What a Polyangiaceae helical bundle asks of a nanobody

The surface we were looking at is one face of a helical bundle, lined with leucines and edged by charged side chains, with a tryptophan and two prolines in a loop close by. The target is a four helix bundle protein from Polyangiaceae, possibly one domain of a longer chain. The binder is a nanobody, which covers this face with its three CDR loops and part of its framework.

Target sequence: MAEWPSMTHDHHARLDHENLDVYRCSLEFLHLSLRLVRELPERGEAELRSQLKRAAMSIPLNIAEGAGKPTSADRARYHAIARGSAMECAALIDVCAVAHYLAEDDARSAKQLLLRIVSMLTKMCR

Starting nanobody: QVQLQESGGGLVQAGGSLRLSCAASGSLDSDVIVGWYRQAPGKQREFVAISVGGDTGEAGSVKGRFTISRDNAKNTVYLQMNSLEPEDTAVYYCNVFKPGALYWGQGTQVTVSA

Predicted structure:
Amino acid sequence: MAEWPSMTHDHHARLDHENLDVYRCSLEFLHLSLRLVRELPERGEAELRSQLKRAAMSIPLNIAEGAGKPTSADRARYHAIARGSAMECAALIDVCAVAHYLAEDDARSAKQLLLRIVSMLTKMCR
Amino acid sequence: QVQLQESGGGLVQAGGSLRLSCAASGSLDSDVIVGWYRQAPGKQREFVAISVGGDTGEAGSVKGRFTISRDNAKNTVYLQMNSLEPEDTAVYYCNVFKPGALYWGQGTQVTVSA
Repeated sequence: MAEWPSMTHDHHARLDHENLDVYRCSLEFLHLSLRLVRELPERGEAELRSQLKRAAMSIPLNIAEGAGKPTSADRARYHAIARGSAMECAALIDVCAVAHYLAEDDARSAKQLLLRIVSMLTKMCR
Repeated sequence: QVQLQESGGGLVQAGGSLRLSCAASGSLDSDVIVGWYRQAPGKQREFVAISVGGDTGEAGSVKGRFTISRDNAKNTVYLQMNSLEPEDTAVYYCNVFKPGALYWGQGTQVTVSA
């Protein structure tokens, strides 16, 4: 059994720093998204609710899948998929904001997280 | 602060099944994101499964064979592993994400013999 790197770090340090940063940020956004979908109308908008949840969950899933790939080309491919999902989330947040389903502060916080995620993934796709 | 303890690992023949458990010291509300990862000898830790609310996702290599679930009343996360293959041999770790912090367990060994 391979020994864990460094015994002085907390458990988060087991991932590469860049992957850990974007992964944590994607989980922060996923957590926020679950709260936001509860603010959507209870009746109607089931598809909007489903689309946002699926796109939001796709971000950390593809980051995590890519982190396990042996080649840089495979890793970049998964990071690009995650980036596309983050951009889809941004569009869905815009739809929610136009429909007045979300408070402006919530939409802004969601978009700020997504901008960070997209920025990090853009660097990682190269 | 959340503490996680995995159990249920062991030696199993190819084609067999195991169910891993992860006991959490803190509350597992529906908003809490939980997951399983694994690390085989000489390899990087890799994603296995994630669960949040009523939604789940699995890595492509285990989709259809592994199922993540949770019992929030017992603060426990599970990984049901079916149709096990020797390539599934690894230390399995659960994790929990709460805003601001990502917590990991100490791992449980799963060994699948041919």

Binder residues are numbered straight along the chain, not by an antibody scheme. In the starting model, binder D31 in CDR1 paired with target R38, and D55 in CDR2 with target K53. Between them, binder I33, I50 and V52 covered target leucines. In CDR3, F97 lay on target L27 and E28, and L102 on target Y23.

All of this is computed: a model's judgement of the interface, not a laboratory measurement, settled every outcome, and the structures are models too. Each variant was built on the current lead, and its replacements were carried forward only if it was predicted to do better.

1. The first variant combined D31→E, I50→T and G100→A. In CDR1, D31 held a salt bridge with target R38; in CDR2, I50 packed against target L61; in CDR3, the backbone of G100 hydrogen-bonded to target E28. With all three installed, the binder was predicted to prove far inferior to the current lead, which stayed unchanged. The model settled on no reliable placement, so the new contacts could not be read. One likely contributor was T50, which put a polar group where a greasy one had met a leucine.

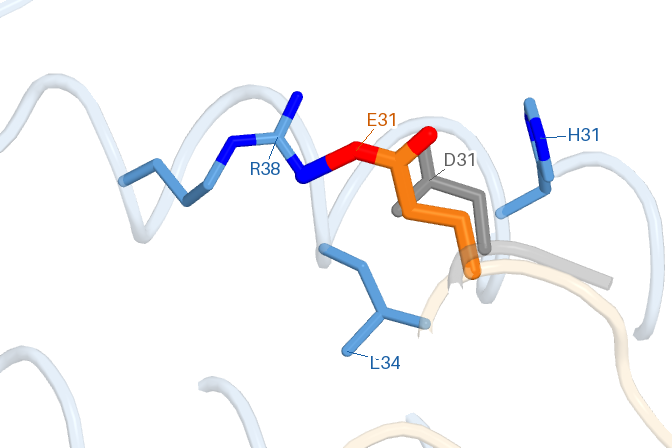
Close-up of D31→E, with the old side chain in gray, the new one in orange, and target residues H31, L34 and R38 in blue. Only one of the repeated predictions is pictured each time, with dashes for its possible hydrogen bonds; the text goes by what most predictions agree on, which may be fewer bonds.

2. Next came D55→E, F97→L, G100→V and L102→D. D55 paired with target K53 and packed on M57; F97 covered target L27 and E28; G100 gave its backbone hydrogen bond to E28; L102 rested on target Y23. The entry for this variant was a prediction of far weaker binding than the current lead, which was kept. Again the binder had no dependable position. The acid at 102 probably hurt, since it placed a charge where a hydrophobic side chain had met an aromatic ring.

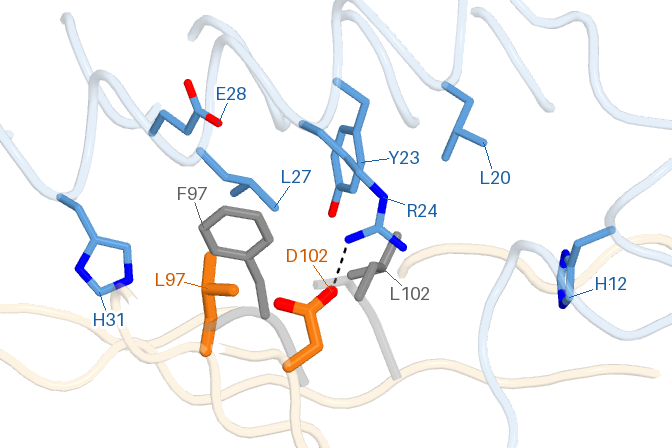
Close-up of F97→L and L102→D, with target residues H12, L20, Y23, R24, L27, E28 and H31.

3. This variant carried S30→A, D55→N, G100→L and A101→M. S30 in CDR1 and A101 in CDR3 had no steady contact with the target, while D55 held target K53 and packed on M57, and G100 reached E28 through its backbone. What happened to predicted binding was that it went sharply down, and the current lead stood. No trustworthy arrangement emerged to show what replaced the old contacts. A plausible factor was N55, which is neutral and so could not keep the charge pairing with K53.

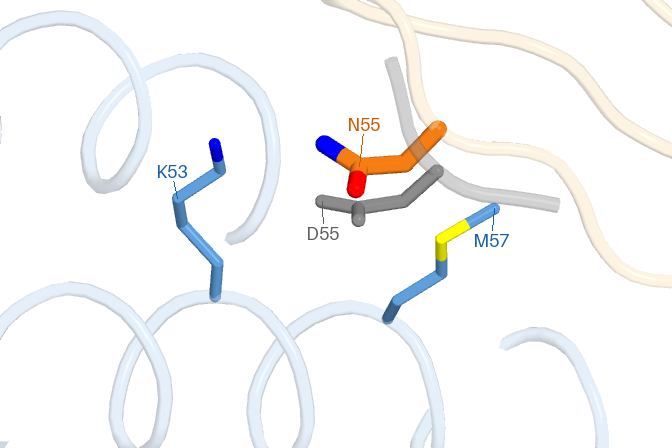
Close-up of D55→N, with target residues K53 and M57.

4. Here the replacements were S30→Y, D31→K and F97→L. S30 still touched nothing steadily, D31 paired with target R38, and F97 lay across target L27 and E28. Taken together, they appeared in the model to disfavor binding strongly, and the current lead was retained. The docking was too uncertain to assign contacts. The lysine was a likely problem, because it brought a positive charge towards the positive R38.

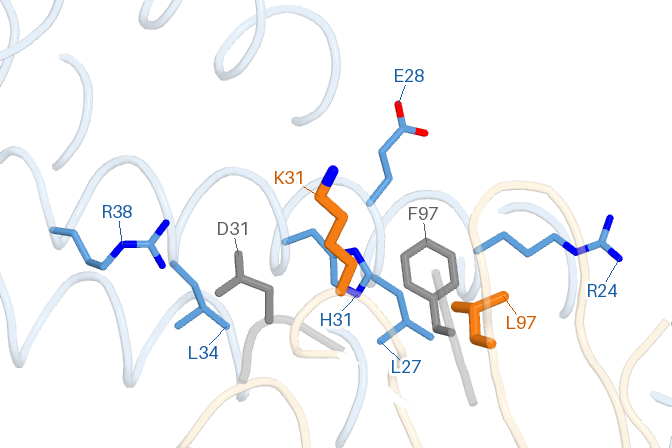
Close-up of F97→L and D31→K, with target residues R24, L27, E28, H31, L34 and R38.

5. The next set was T56→S, P99→Q and G100→K. T56 in CDR2 only grazed target M57, P99 in CDR3 packed on target H31, and G100 offered E28 a backbone hydrogen bond. As long as these three were included, the binder was predicted to outbind the current lead, so the variant became the new lead. K100 now packed on E28 and formed a salt bridge with it, a sensible match of opposite charges and the likeliest source of the gain. Q99 lost the contact with H31, and S56 still only grazed M57. The whole pose also shifted: framework W104 gained packing on target W4, while I33 lost H31 and D55 lost M57. The three replacements were never separated, so the credit stays shared.

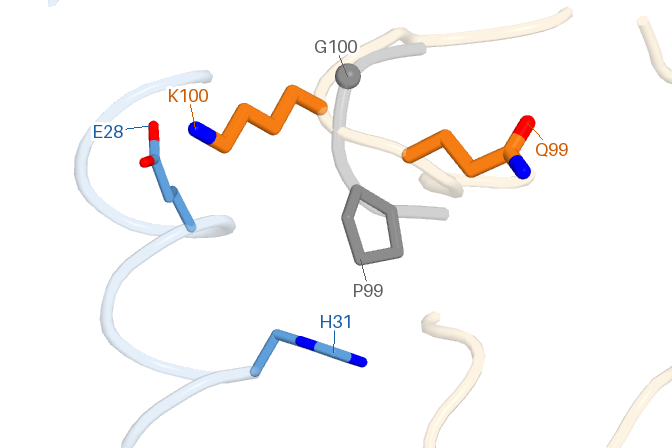
Close-up of G100→K and P99→Q, with target residues E28 and H31.

6. On that lead, the variant was I33→N, G53→T and G57→F. I33 packed on target L27 and L30. The two CDR2 glycines made only slight contact, G53 with L34 and K53, G57 with L61. With these installed, the binder was predicted to prove much inferior, and the lead did not change. Its placement was unresolved. N33 probably cost something, being a polar side chain set among leucines.

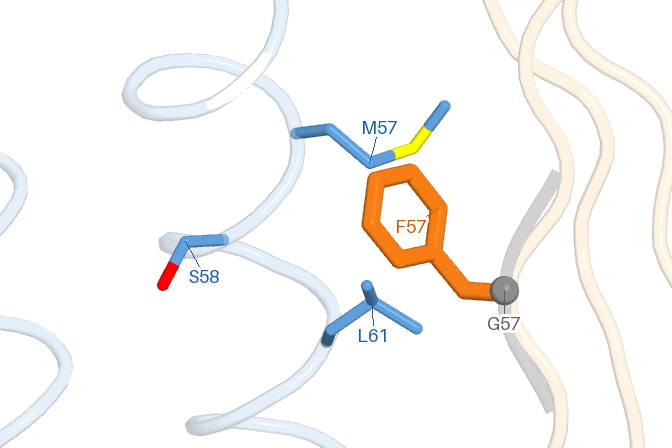
Close-up of G57→F, with the variant laid onto the earlier design's pose and target residues M57, S58 and L61 drawn.

7. Four replacements followed: D31→S, G53→I, G57→S and L102→N. D31 held its salt bridge with target R38, the two glycines brushed the helices as before, and L102 now packed on both Y23 and L27. This variant was predicted to bind the target far less tightly than the current lead, which remained in place. There was no settled pose to inspect. S31 has no charge to offer R38, which may be part of the reason.

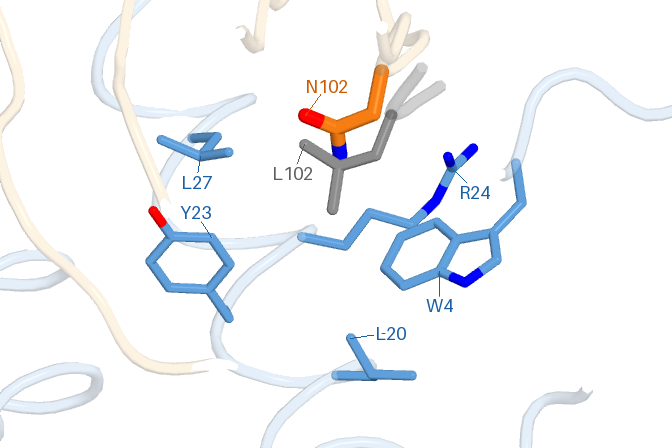
Close-up of L102→N, with target residues W4, L20, Y23, R24 and L27.

8. The variant then tried was D31→K, G57→H and L102→F. D31 paired with target R38, G57 grazed L61, and L102 packed on Y23 and L27. What happened to predicted binding was that it went down, though not as steeply as in the earlier losses, and the lead was kept. This time contacts were visible. F102 spread over L20, Y23, R24 and L27, and H57 packed on M57 and L61. K31 lost the salt bridge, leaving a backbone hydrogen bond to H31. The pose shifted, and I33 lost L30 while I50 lost L61. Putting like charges near each other at R38 may have outweighed the extra packing.

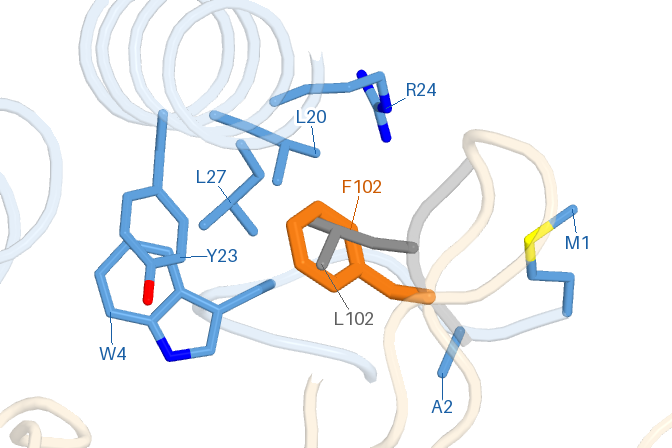
Close-up of L102→F, with target residues M1, A2, W4, L20, Y23, R24 and L27.

9. Now I33→V, V52→F, G57→V and F97→E went in together. I33 packed on target L27 and L30; V52, in CDR2, on L30, L34 and M57; G57 grazed L61; F97 covered L27 and E28. As a set they appeared, by prediction, to disfavor binding strongly, so the lead held. The model could not place the binder firmly. E97 is the clearest suspect: it swapped an aromatic ring for a negative charge beside the target's own E28.

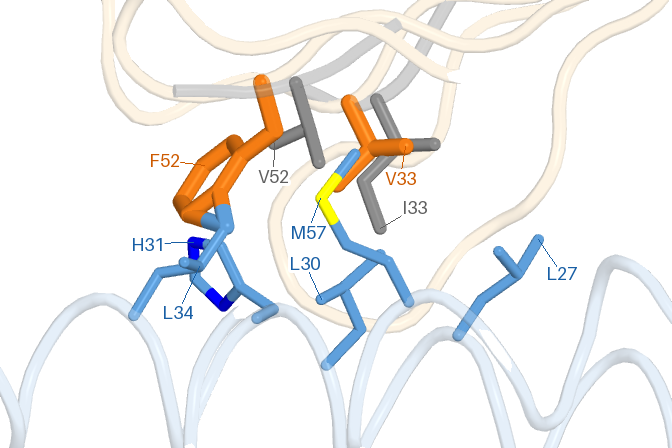
Close-up of V52→F and I33→V, with target residues L27, L30, H31, L34 and M57.

10. This variant had D31→I, V52→W and G57→W. D31 held target R38, V52 packed on L30, L34 and M57, and G57 made slight contact with L61. As long as these were included, the binder was predicted to underperform the current lead by a wide margin, and it was dropped. W52 kept all three of valine's partners and W57 packed on L61, but I31 only skimmed H31 and R38, and the pose moved. The lost charge pairing at R38 is the plainest deficit, though not a proven cause.

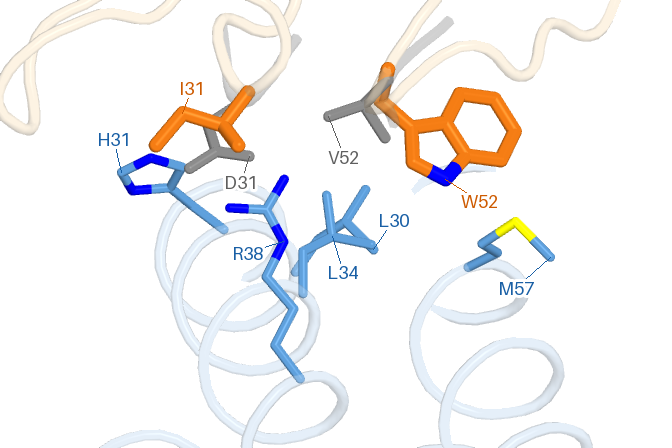
Close-up of V52→W and D31→I, with target residues L30, H31, L34, R38 and M57.

11. The next three were I33→F, D55→R and K100→L. I33 packed on target L27 and L30, D55 paired with K53, and K100 both packed on E28 and formed a salt bridge with it. With them installed, the binder was predicted to prove far inferior, and the lead was unchanged. No firm geometry came out. Two favorable charge pairings were put at risk at once, since R55 would face the positive K53 and L100 has no charge for E28.

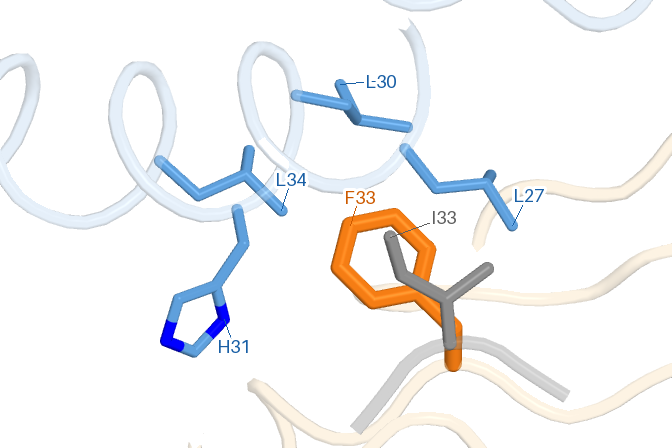
Close-up of I33→F, with target residues L27, L30, H31 and L34.

12. Then came I33→S, V52→Y and F97→Y. I33 packed on target L27 and L30, V52 on L30, L34 and M57, and F97 on L27 and E28. The prediction entered for this variant was far weaker binding than the current lead, which stayed. Yet contacts were plentiful. Y52 packed on L30, H31 and L34 and hydrogen-bonded to the backbone of H31; Y97 packed on R24, L27, E28 and H31 and hydrogen-bonded to the backbone of R24. S33 hydrogen-bonded to H31 but no longer packed on the leucines, a likely cost. The pose shifted, D31 added a backbone hydrogen bond to H31, and K100 lost its packing on E28. More contacts did not mean a better prediction.

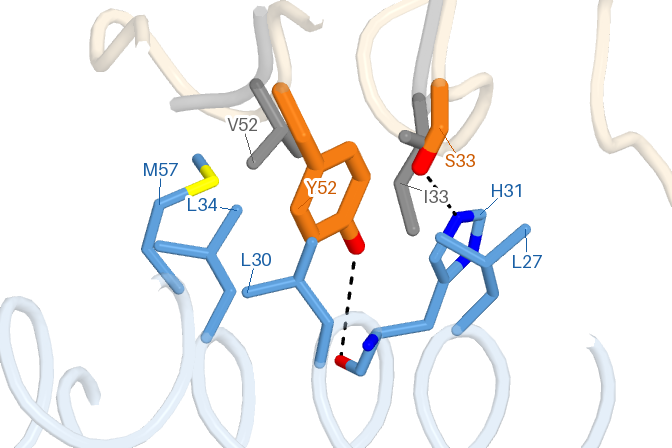
Close-up of V52→Y and I33→S, with target residues L27, L30, H31, L34 and M57.

13. Here G53→Y, A59→P and F97→L were combined. G53 grazed target L34 and K53, A59 at the end of CDR2 grazed E65, and F97 packed on L27 and E28. What happened to predicted binding was a steep fall, and the lead was retained. The binder's position was left undetermined. Proline restricts the backbone, so P59 may have disturbed CDR2, but the three effects cannot be separated.

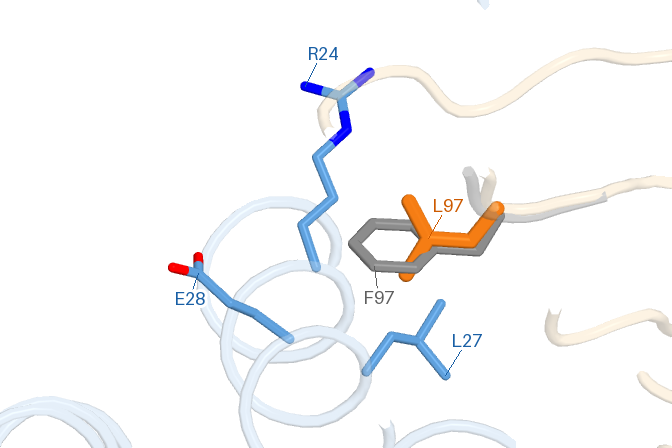
Close-up of F97→L, with the variant laid onto the earlier design's pose and target residues R24, L27 and E28 drawn.

14. The following variant held L28→I in CDR1, G54→D in CDR2, and K98→I and A101→I in CDR3. None of the four original residues had a steady contact with the target. Taken as a group, the replacements appeared in the model to favor binding, and this variant became the new lead. None of the new side chains touched the target steadily either. Instead the pose shifted: D31 now also packed on L34, I33 regained H31, and I50 added P60, while V52 lost M57. The contacts do not show which replacement drove this.

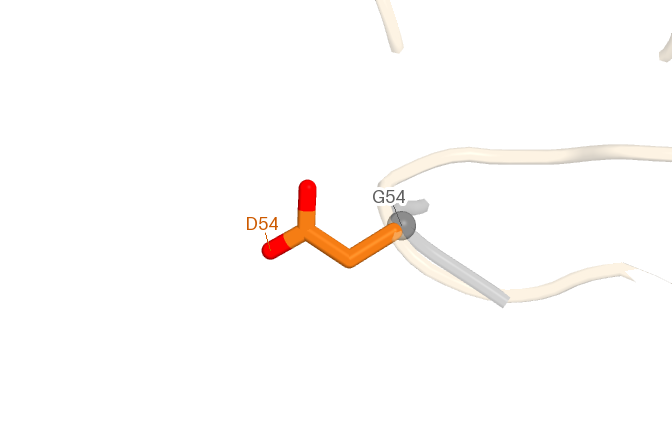
Close-up of G54→D, where no target residue is close enough to be drawn.

15. On the new lead, the variant was D31→N, I33→L and I50→L. D31 packed on target L34 and paired with R38, I33 packed on L27, L30 and H31, and I50 on P60 and L61. As long as these were included, the binder was predicted to fall far short of the current lead, which was kept. L33 held every partner of I33, and L50 even added L27. N31 kept only a hydrogen bond to R38, so the missing negative charge is a reasonable suspect for at least part of the drop.

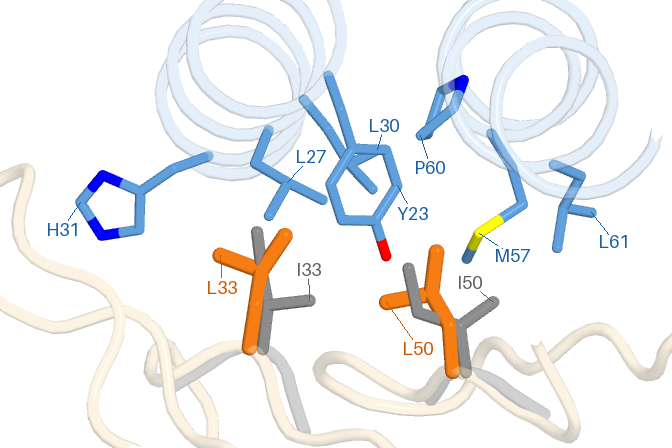
Close-up of I50→L and I33→L, with target residues Y23, L27, L30, H31, M57, P60 and L61.

16. This one joined S30→D, I33→V and K100→R. S30 had no steady contact, I33 packed on target L27, L30 and H31, and K100 packed on and paired with E28. With the three installed, the binder was predicted to prove inferior, by a plain rather than a large margin, and the lead stayed. R100 preserved both contacts with E28, D30 just grazed L34, and D31 gained packing and a backbone hydrogen bond at H31. V33 kept only L30, and that smaller side chain may explain some of the loss.

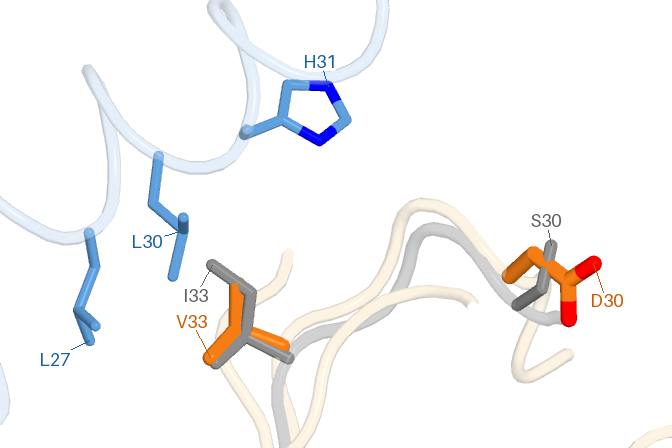
Close-up of I33→V and S30→D, with target residues L27, L30 and H31.

17. The variant here was D31→V, V52→Y, S56→V and L102→W. D31 packed on target L34 and paired with R38, V52 packed on L30 and L34, S56 grazed M57, and L102 packed on Y23. It was predicted to bind the target far less tightly than the current lead, and was not carried forward. W102 reached W4, L20, Y23, R24 and L27, and Y52 added M57. V31 and V56, however, had no steady contact. Elsewhere, V32 gained H31 and Q44 gained M7, while I50 traded P60 and L61 for M57. Losing the charge pairing with R38 again offers a partial explanation.

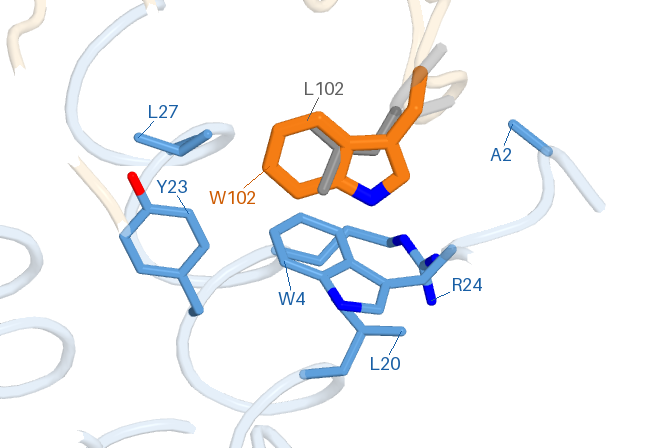
Close-up of L102→W, with target residues A2, W4, L20, Y23, R24 and L27.

The overall best was therefore the lead from the fourteenth variant, which also carries the replacements of the fifth. It was predicted to be far better than the start, with a confidently modelled interface.

Final nanobody: QVQLQESGGGLVQAGGSLRLSCAASGSIDSDVIVGWYRQAPGKQREFVAISVGDDSGEAGSVKGRFTISRDNAKNTVYLQMNSLEPEDTAVYYCNVFIQKILYWGQGTQVTVSA

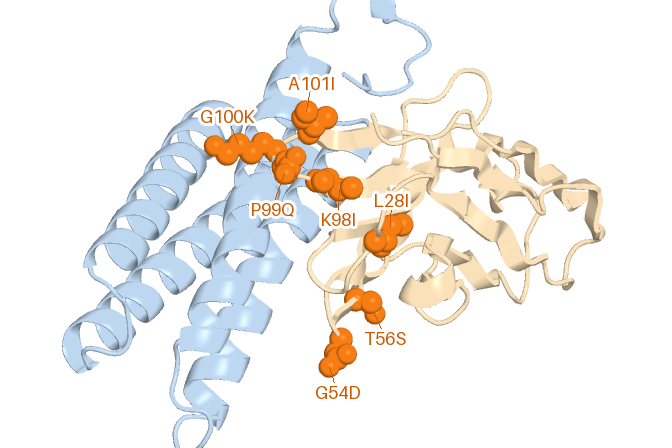
The whole final complex, with the target in pale blue, the binder in pale orange, and the side chains that differ from the start as orange spheres.

What, then, does this target want from a binder? The predictions favor a greasy center framed by matched charges. At the edges, they favor an acid at binder 31 for target R38, an acid at 55 for K53, and a base at 100 for E28. Aspartate was the best seen at 31 and 55; glutamate was tried at each only in company, so its failure there is not isolated. Lysine at 100 arrived with an improvement, and arginine kept the same contacts in a variant that lost for reasons not separated.

In the center, they favor isoleucine at 33 and 50, valine at 52, phenylalanine at 97 and leucine at 102, set against the target's leucines, Y23, P60 and L61. Every replacement tried at these positions sat in a losing variant, including larger side chains that gained contacts, so filling space is not enough. The framework helps too, with Y37 on target Y23, F47 on L61 and A64, and R45 and W104 on the loop around W4 and P5.

What to avoid, on these predictions, is neutralizing or reversing the charges facing R38 and K53, placing polar or acidic groups in the greasy center, and adding bulk at glycines 53 and 57, where no replacement was part of a gain. Residues away from the target still deserve attention, since four of them changed together came with a better predicted pose. Because replacements nearly always traveled in groups, these are leanings to test one at a time, not settled rules.